The target is an ABM domain-containing protein from Nitrospinota: MPIIMTARYQVRPQAVDRCKQAIKNLVEYVKENEKGTLYYIANQEILNPYAFLHMMIFQDEVALTMHRSSEAAERFVSVIYPAAIDPLEFKEYNEIGHNFNFGRQ

The starting design was a 72-residue minibinder: EPKIPASNVVNESKSELSKAAYNFVMKEIEKRGLKEVTIENIPEIGYEFYDEYDYAFSYELTKDGKLLIFVN

Predicted starting complex, target first:
């Protein structure tokens, strides 16, 4: 059963560039290595450039666990969590619908 | 605004940082005499944790009404 999850956080202004690089590295690793991660998009707010939103879909609990325990996730954590201003908010969702027929999934 | 009983604040991660964040949150709940927490309590506690550990933690209000405290 797919797990639909968001992570939302804000980082110190002086950490933005290194956080963006850590985010890029994580998403690239996911793209190349995590077949069970069906969707991963990481976003920076336009009007608050210190704020980020990740939306993720994992095919099941095993895929989520594999993602969270990966060396790539550990490297991401080592950059983001020291830089975050507030605690990171994770939320899980029930899917109502999607339109992934654009040749992406 | 959801109120979560202190007994529903949980940690399911085995990492030492996750355990530290959980223990810190539970200590703050006890110190403040809170029987319940709201999502407004969490940023305030998180600031104090960050001030002491130079590290954020993560939280999630789960479908079954638990407040999960963790680091990744």
């Amino acid at each position: 059963m797919p797990i639909i999850m968001t992570a939302r956080y804000q980082v110190r202004p002086q950490a933005v560039d290194r956080c963006k690089q850590a985010i890029k590295n994580l998403v690239e690793y996911v793209k190349e290595n995590e077949k069970g991660t069906l969707y991963y998009i990481a976003n920076q707010e336009i009007l608050n450039p210190y704020a980020f939103l990740h939306m993720m879909i994992f095919q099941d609990e095993v895929a989520l666990t594999m993602h969270r325990s990966s060396e790539a996730a550990e490297r991401f954590v080592s950059v983001i969590y020291p830089a975050a201003i507030d605690p990171l908010e994770f939320k899980e969702y029930n899917e109502i619908g999607h339109n992934f027929n654009f040749g992406r999934q | 605004e959801p109120k979560i009983p202190a007994s529903n604040v949980v940690n399911e991660s085995k990492s030492e940082l996750s355990k530290a964040a959980y223990n810190f949150v539970m200590k703050e709940i006890e110190k403040r005499g809170l029987k319940e927490v709201t999502i407004e309590n969490i940023p305030e506690i998180g600031y104090e944790f960050y001030d002491e550990y130079d590290y954020a933690f993560s939280y999630e209000l789960t479908k079954d009404g638990k407040l999960l405290i963790f680091v990744n």

The site centered on the target strand from Leu88 to Glu92, the preceding loop (Ile85, Asp86, Pro87), and helical residues including Arg68, Val77, Tyr81 and Pro82. The binder paired its second strand with that target strand, backbone to backbone, while its second helix lay by the loop and its C-terminus reached toward the target's Arg68. Every verdict on binding here comes from a prediction, and the structures too were computed rather than measured.

Each variant was made by editing the template, the best binder up to that point, and was compared with it.

## Variant 1: S58D

Ser58, in the binder's second strand, hydrogen-bonded to the target's Tyr81 and lay against its Leu88 and Phe90. The calculation disfavored S58D. No reliable complex emerged, but a carboxylate probably pays a high price for shedding water among such nonpolar neighbors.

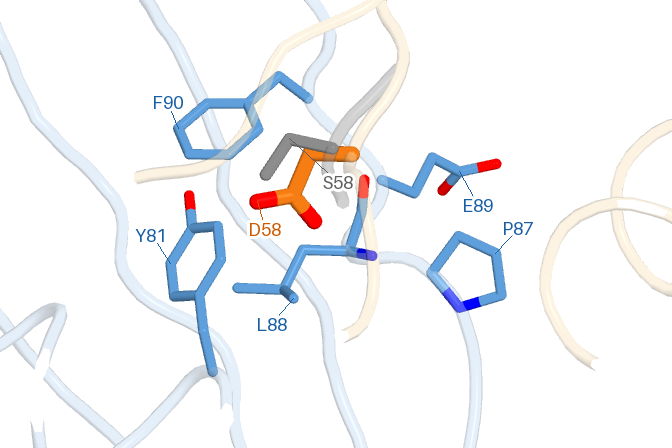
S58D overlaid on the template's pose, with the old side chain gray, the new one orange, and target residues, including Tyr81, Leu88 and Phe90, blue. Only one of the repeated predictions is pictured each time, with dashes for its possible hydrogen bonds; the text follows the consensus of the predictions, so the two can differ.

## Variant 2: F57M, Y59G, F70S

The binder's Phe57 rested on target Pro87, its Tyr59 on target Pro87, Leu88 and Glu89, and its Phe70 on target Arg68 and Phe90. Replacing all three was predicted to diminish binding, and the variant could not be placed with confidence. Lost aromatic surface or a more flexible strand could be responsible.

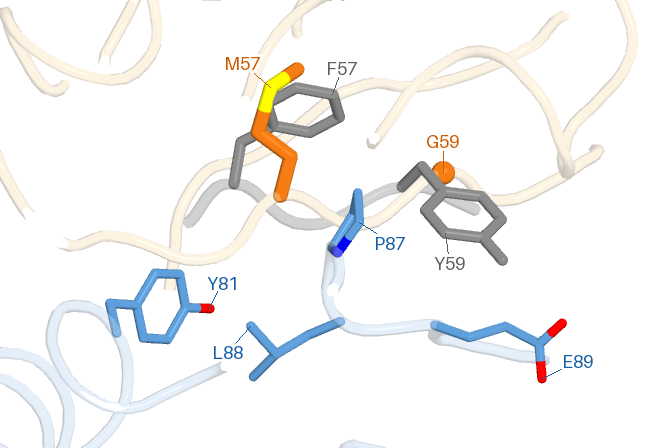
Y59G and F57M overlaid on the template's pose, near target Tyr81, Pro87, Leu88 and Glu89.

## Variant 3: S58Y

S58Y put a large ring where the binder's serine had met target Tyr81, Leu88 and Phe90. This variant was expected to be a weaker binder. Its placement was uncertain, though tyrosine may be an awkward fit in space already lined by bulky target side chains.

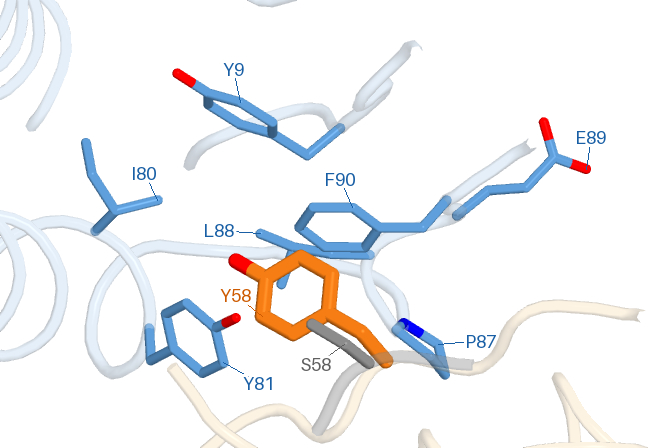
S58Y overlaid on the template's pose, among target Tyr9, Tyr81, Leu88 and Phe90.

## Variant 4: Y50I

Tyr50, in the binder's second helix, leaned on the target's Pro82 and hydrogen-bonded to its backbone. Y50I was predicted to boost binding, and the variant became the template. Ile50 settled against target Ile85 and Asp86, while the binder's Ile42 lost touch with target Pro87. A compact aliphatic side chain may fit this loop well enough to outweigh a lost hydrogen bond.

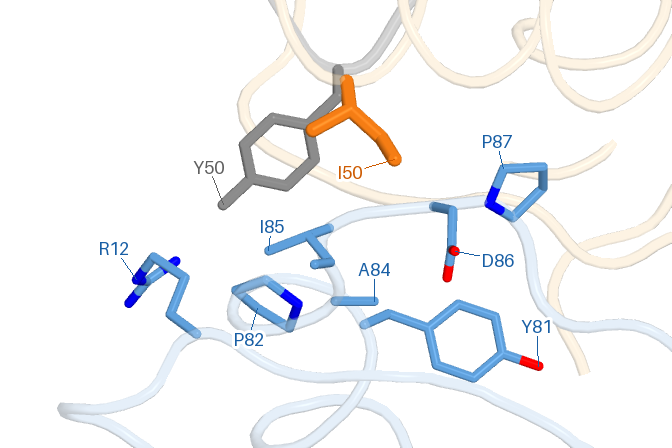
Y50I beside target Pro82, Ile85, Asp86 and Pro87.

## Variant 5: S58A

In the new template, the binder's Ser58 still hydrogen-bonded to target Tyr81 and touched target Phe90. Removing its hydroxyl with S58A was strongly disfavored by the calculation. With no dependable model of the complex, one can only infer that the hydrogen bond mattered in this particular template.

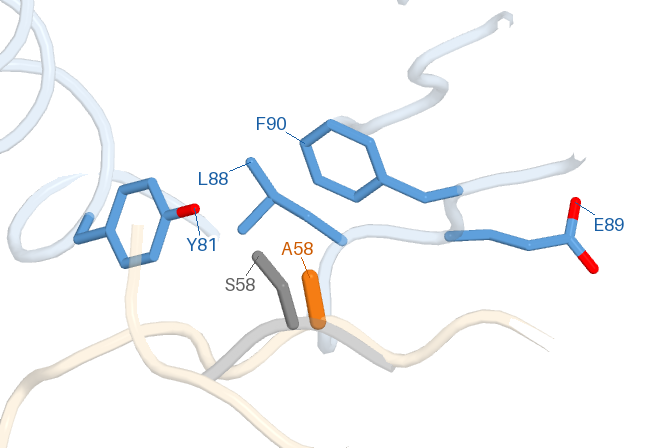
S58A overlaid on the template's pose, facing target Tyr81, Leu88 and Phe90.

## Variant 6: D54I, A56F, N72F

In the binder's loop, Asp54 grazed target Pro82, and Ala56 met target Tyr81 through packing and a backbone hydrogen bond. The binder's terminal Asn72 touched target Val77 and hydrogen-bonded to the backbone of target Arg68. Together, the edits were predicted to be highly damaging. No convincing complex resulted; the added hydrophobic bulk may have crowded the interface.

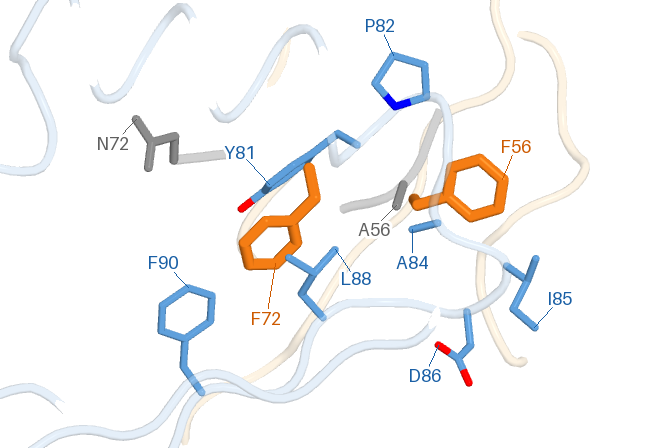
A56F and N72F overlaid on the template's pose, near target Tyr81, Pro82, Leu88 and Phe90.

## Variant 7: F57E

The binder's Phe57, just before its second strand, covered target Pro87 and made a backbone hydrogen bond with target Leu88. F57E was predicted to diminish binding sharply, leaving the bound arrangement unresolved. Aromatic rings stack well on proline, and glutamate probably offers no comparable surface.

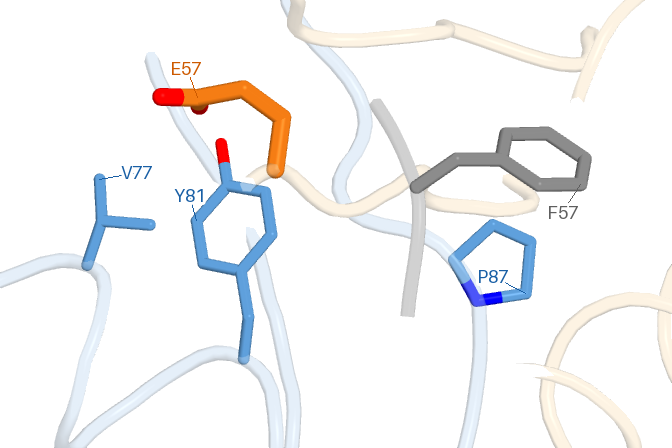
F57E overlaid on the template's pose, with target Val77, Tyr81 and Pro87.

## Variant 8: G46E, S58V, N72D

The binder's helical Gly46 skimmed target Pro87, while its Ser58 and Asn72 hydrogen-bonded to the target's Tyr81 and Arg68 backbone, respectively. The combination was expected to be a much weaker binder and gave no trustworthy pose. An acid near the target's Asp86 or branching beside its Tyr81 might be at fault, but the effects cannot be separated.

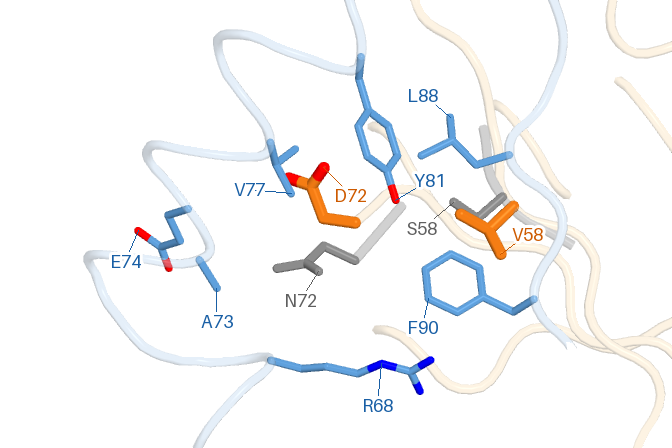
S58V and N72D overlaid on the template's pose, near target Arg68, Val77, Tyr81 and Phe90.

## Variant 9: I50F, Y59H

The binder's Ile50 sat against target Ile85 and Asp86, and its Tyr59 stretched over target Pro87 to Glu89. The calculation strongly disfavored this pair of edits. New contacts could not be assigned; phenylalanine may have fitted the loop poorly, or histidine may have covered the strand less well.

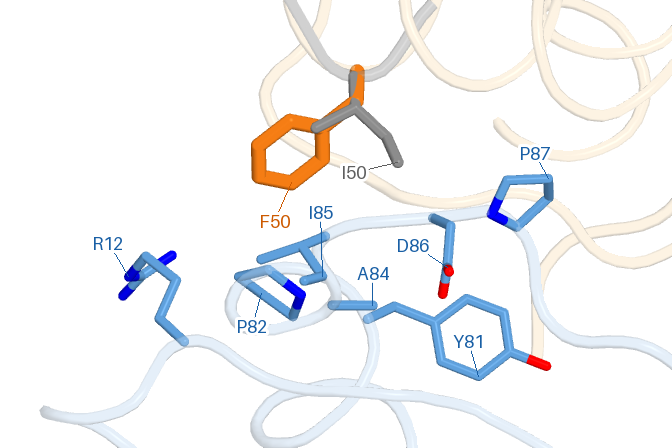
I50F overlaid on the template's pose, beside target Pro82, Ile85 and Asp86.

## Variant 10: E60F

Glu60, in the binder's second strand, touched target Phe90 but lay close to the like-charged target Glu92. E60F was predicted to be advantageous and joined Y50I in the template. Phe60 packed against the target's Met5, Phe90, Lys91 and Glu92. The edit probably both removed a repulsion and buried more nonpolar surface.

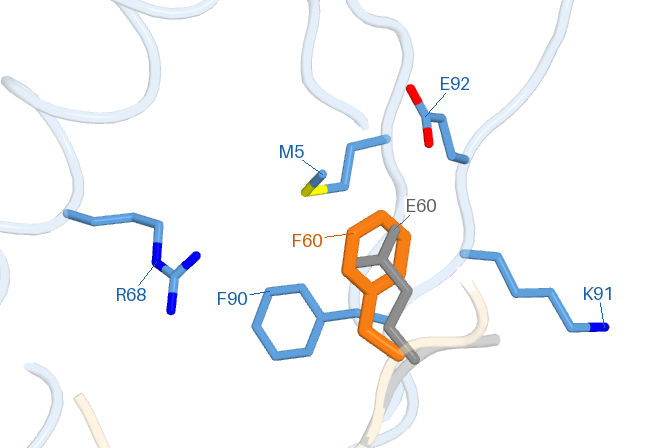
E60F with target Met5, Phe90, Lys91 and Glu92.

## Variant 11: I50M, A56D, Y59F

These edits altered the binder's Ile50, next to target Ile85 and Asp86, its Ala56, against target Tyr81, and its Tyr59, along the target strand. The variant was expected to be a far weaker binder, and its position on the target was uncertain. A charge pressed against the target's Tyr81 is one possible cause, though no edit was tested alone.

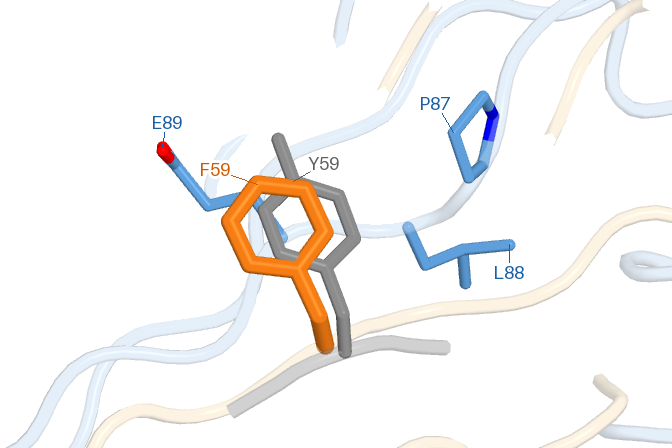
Y59F overlaid on the template's pose, over target Pro87, Leu88 and Glu89.

## Variant 12: P43K

Pro43, in the binder's second helix, made only glancing contact with target Pro87. P43K was predicted to be severely damaging and yielded no reliable complex. So marginal a contact does not explain the result.

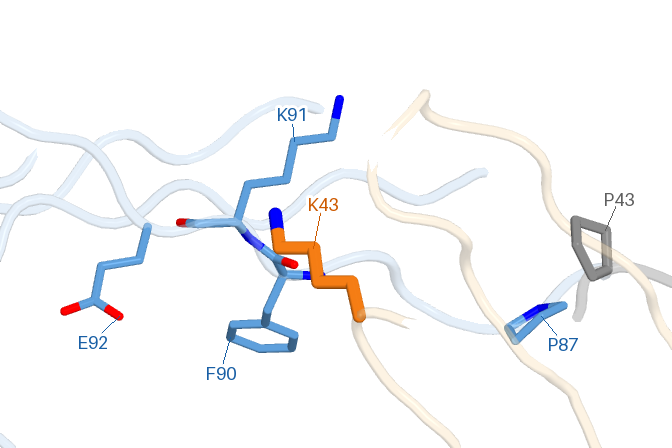
P43K overlaid on the template's pose, with target Pro87, Phe90, Lys91 and Glu92.

## Variant 13: G46I

G46I added a branched side chain to the binder's helix where glycine had just brushed target Pro87. It was heavily disfavored by the calculation. The contacts were unresolved, but glycine may leave room that the helix needs to approach the target loop.

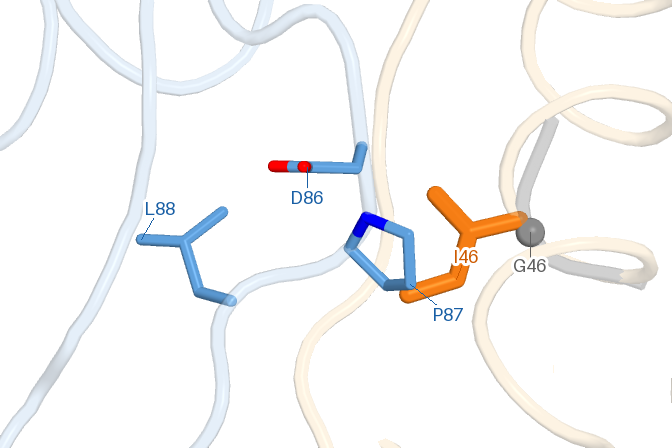
G46I overlaid on the template's pose, near target Asp86, Pro87 and Leu88.

## Variant 14: Y59N

The binder's Tyr59 lay across target Pro87, Leu88 and Glu89, its backbone paired with target Leu88 and Phe90. Y59N was predicted to diminish binding greatly, with no clear pose. Asparagine is small, polar and a poor strand former, so both packing and pairing may have suffered.

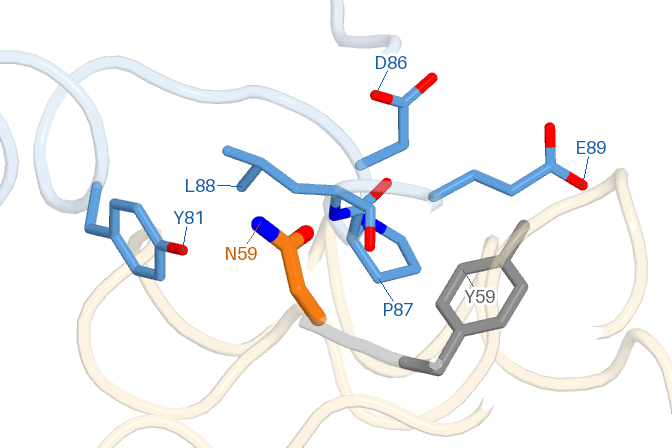
Y59N overlaid on the template's pose, facing target Pro87, Leu88 and Glu89.

## Variant 15: P43K, Y47K

In the binder's second helix, Pro43 grazed target Pro87, and Tyr47 now rested on target Ile85, Asp86 and Pro87. Changing both to lysine was predicted to boost binding greatly, and both edits entered the template.

Lys47 formed a salt bridge with target Asp86, whereas Lys43 scarcely reached target Pro87. The binder's Ser58 gained contact with target Leu88, and its Tyr55 and Ala56 stopped packing against target Tyr81. Since P43K alone had fared badly on the same template, Y47K made the difference, probably through charge pairing. Whether Lys43 helped once Lys47 was present is unknown.

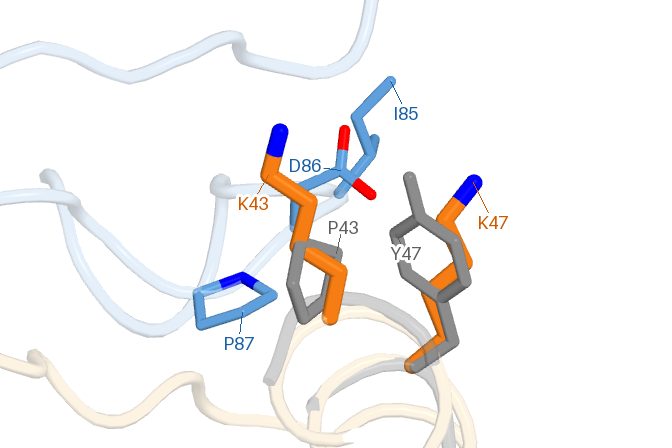
Y47K and P43K beside target Ile85, Asp86 and Pro87.

## Variant 16: Y59S

Besides covering target Pro87 to Glu89, the binder's Tyr59 now hydrogen-bonded to that glutamate. Y59S was predicted to be very damaging. Ser59 kept the backbone pairing but lost the side-chain contacts, the likely cause. Packing gained by the binder's Lys43 on target Asp86, and by its Tyr55 and Ala56 on target Tyr81, did not compensate.

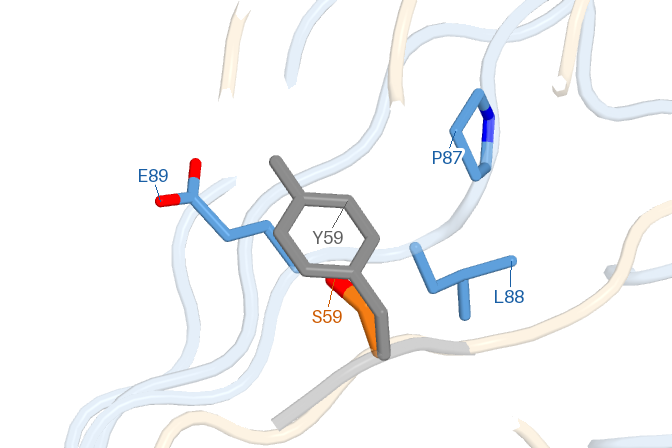
Y59S opposite target Pro87, Leu88 and Glu89.

## Variant 17: S58Y, Y59F, F60Y

Along the binder's strand, Ser58 hydrogen-bonded to target Tyr81, Tyr59 did so to target Glu89, and Phe60 covered target Met5 and Phe90 to Glu92. The calculation strongly disfavored the triple edit. Those side-chain hydrogen bonds vanished, Tyr60 no longer reached target Lys91 or Glu92, and the binder's Phe70 came away from target Phe90. Any of these losses could have contributed.

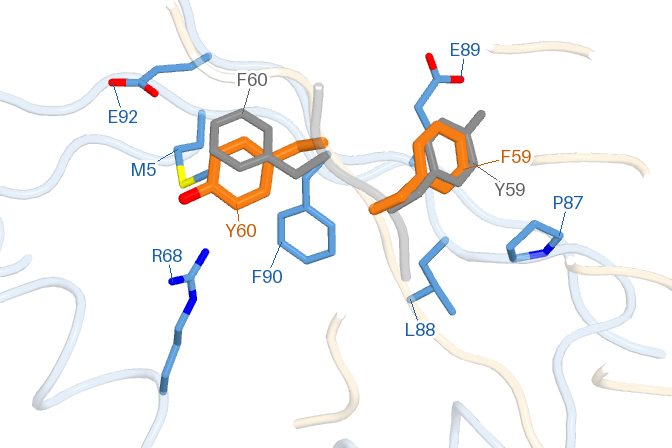
Y59F and F60Y with target Met5, Pro87, Glu89, Phe90 and Glu92.

## Variant 18: E12G, D54G, S58A

Of these binder residues, Glu12 lay in a loop without lasting target contact, Asp54 skimmed target Pro82, and Ser58 hydrogen-bonded to target Tyr81. The variant was expected to be a stronger binder, and all three edits were carried forward.

The Gly12 backbone hydrogen-bonded to target Arg68, Gly54 stayed at the fringe, and Ala58 lost the hydrogen bond but kept the packing against target Tyr81, Leu88 and Phe90. S58A alone had been strongly disfavored in an earlier template, so its effect seems to depend on context. The new bond or the intervening edits may have made the hydroxyl dispensable, but no single edit can be credited.

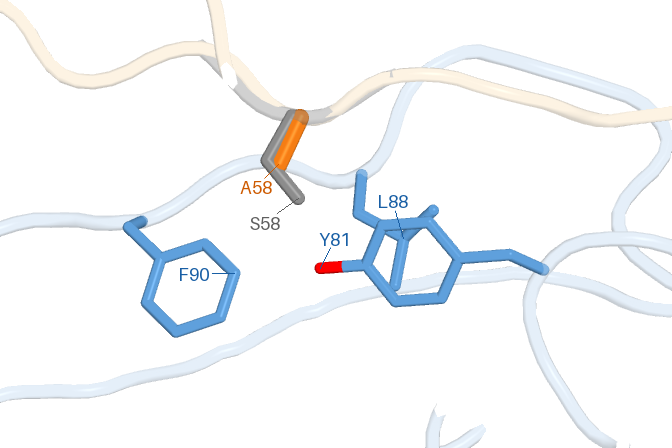
S58A among target Tyr81, Leu88 and Phe90.

## Variant 19: Y59V, F60L, N72D

The binder's Tyr59 and Phe60 covered the target strand, and its Asn72 met the target's Val77 and Arg68 backbone. These edits were predicted to be tolerated, leaving binding about the same, and the template was retained.

Val59 kept the backbone pairing but packed only against target Glu89, and Leu60 fell short of target Met5. Meanwhile, salt bridges joined the binder's Asp72 to target Arg68 and its Lys43 to target Glu89. These may have offset the lost packing, helped by valine's preference for strands.

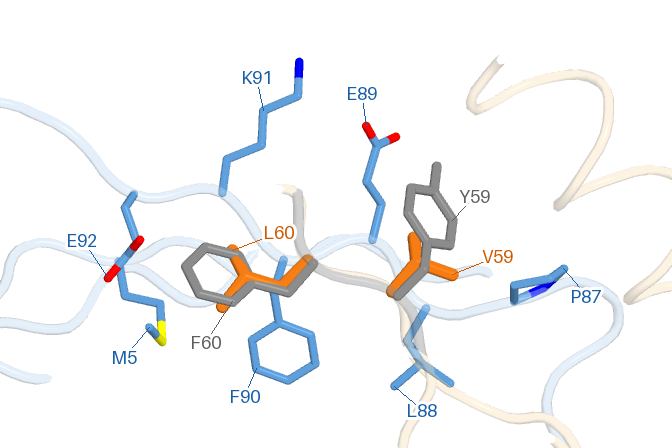
Y59V and F60L near target Met5, Pro87, Glu89 and Phe90.

## What the target wants

The best design was variant 18, which carried E12G, P43K, Y47K, Y50I, D54G, S58A and E60F and was expected to be a much stronger binder than the start.

Its sequence was: EPKIPASNVVNGSKSELSKAAYNFVMKEIEKRGLKEVTIENIKEIGKEFIDEYGYAFAYFLTKDGKLLIFVN

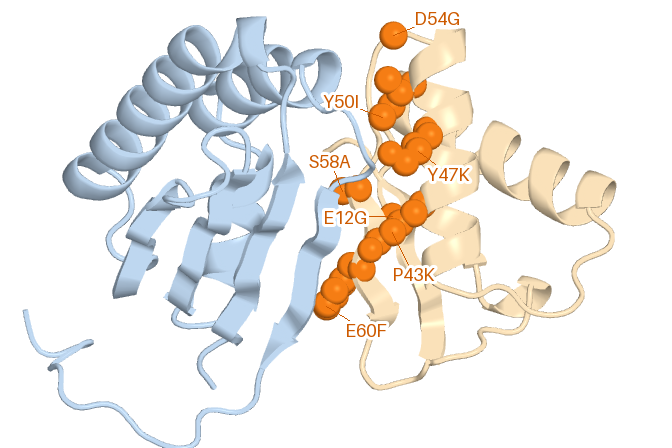
The final complex, with the target pale blue, the binder pale orange, and side chains that differ from the start as orange spheres.

The predictions favor a binder whose residues 56 to 59 make backbone hydrogen bonds with the target's Tyr81, Leu88 and Phe90. On that frame, they favor phenylalanine at binder position 57 over target Pro87, tyrosine at 59 along target Pro87 to Glu89, and a hydrophobic residue such as phenylalanine at 60, by target Met5 and Phe90. Valine at 59 and leucine at 60 were tolerated in a variant that also gained salt bridges. Position 58 is best kept small, with serine or alanine according to context. In the binder's helix, the preferred residues are lysine at 47, opposite target Asp86, and isoleucine at 50, against target Ile85.

The calculations argue against acidic residues at binder positions 57, 58 and 60, bulk at 46 or 58, small polar residues at 59, and lysine at 43 without the lysine at 47.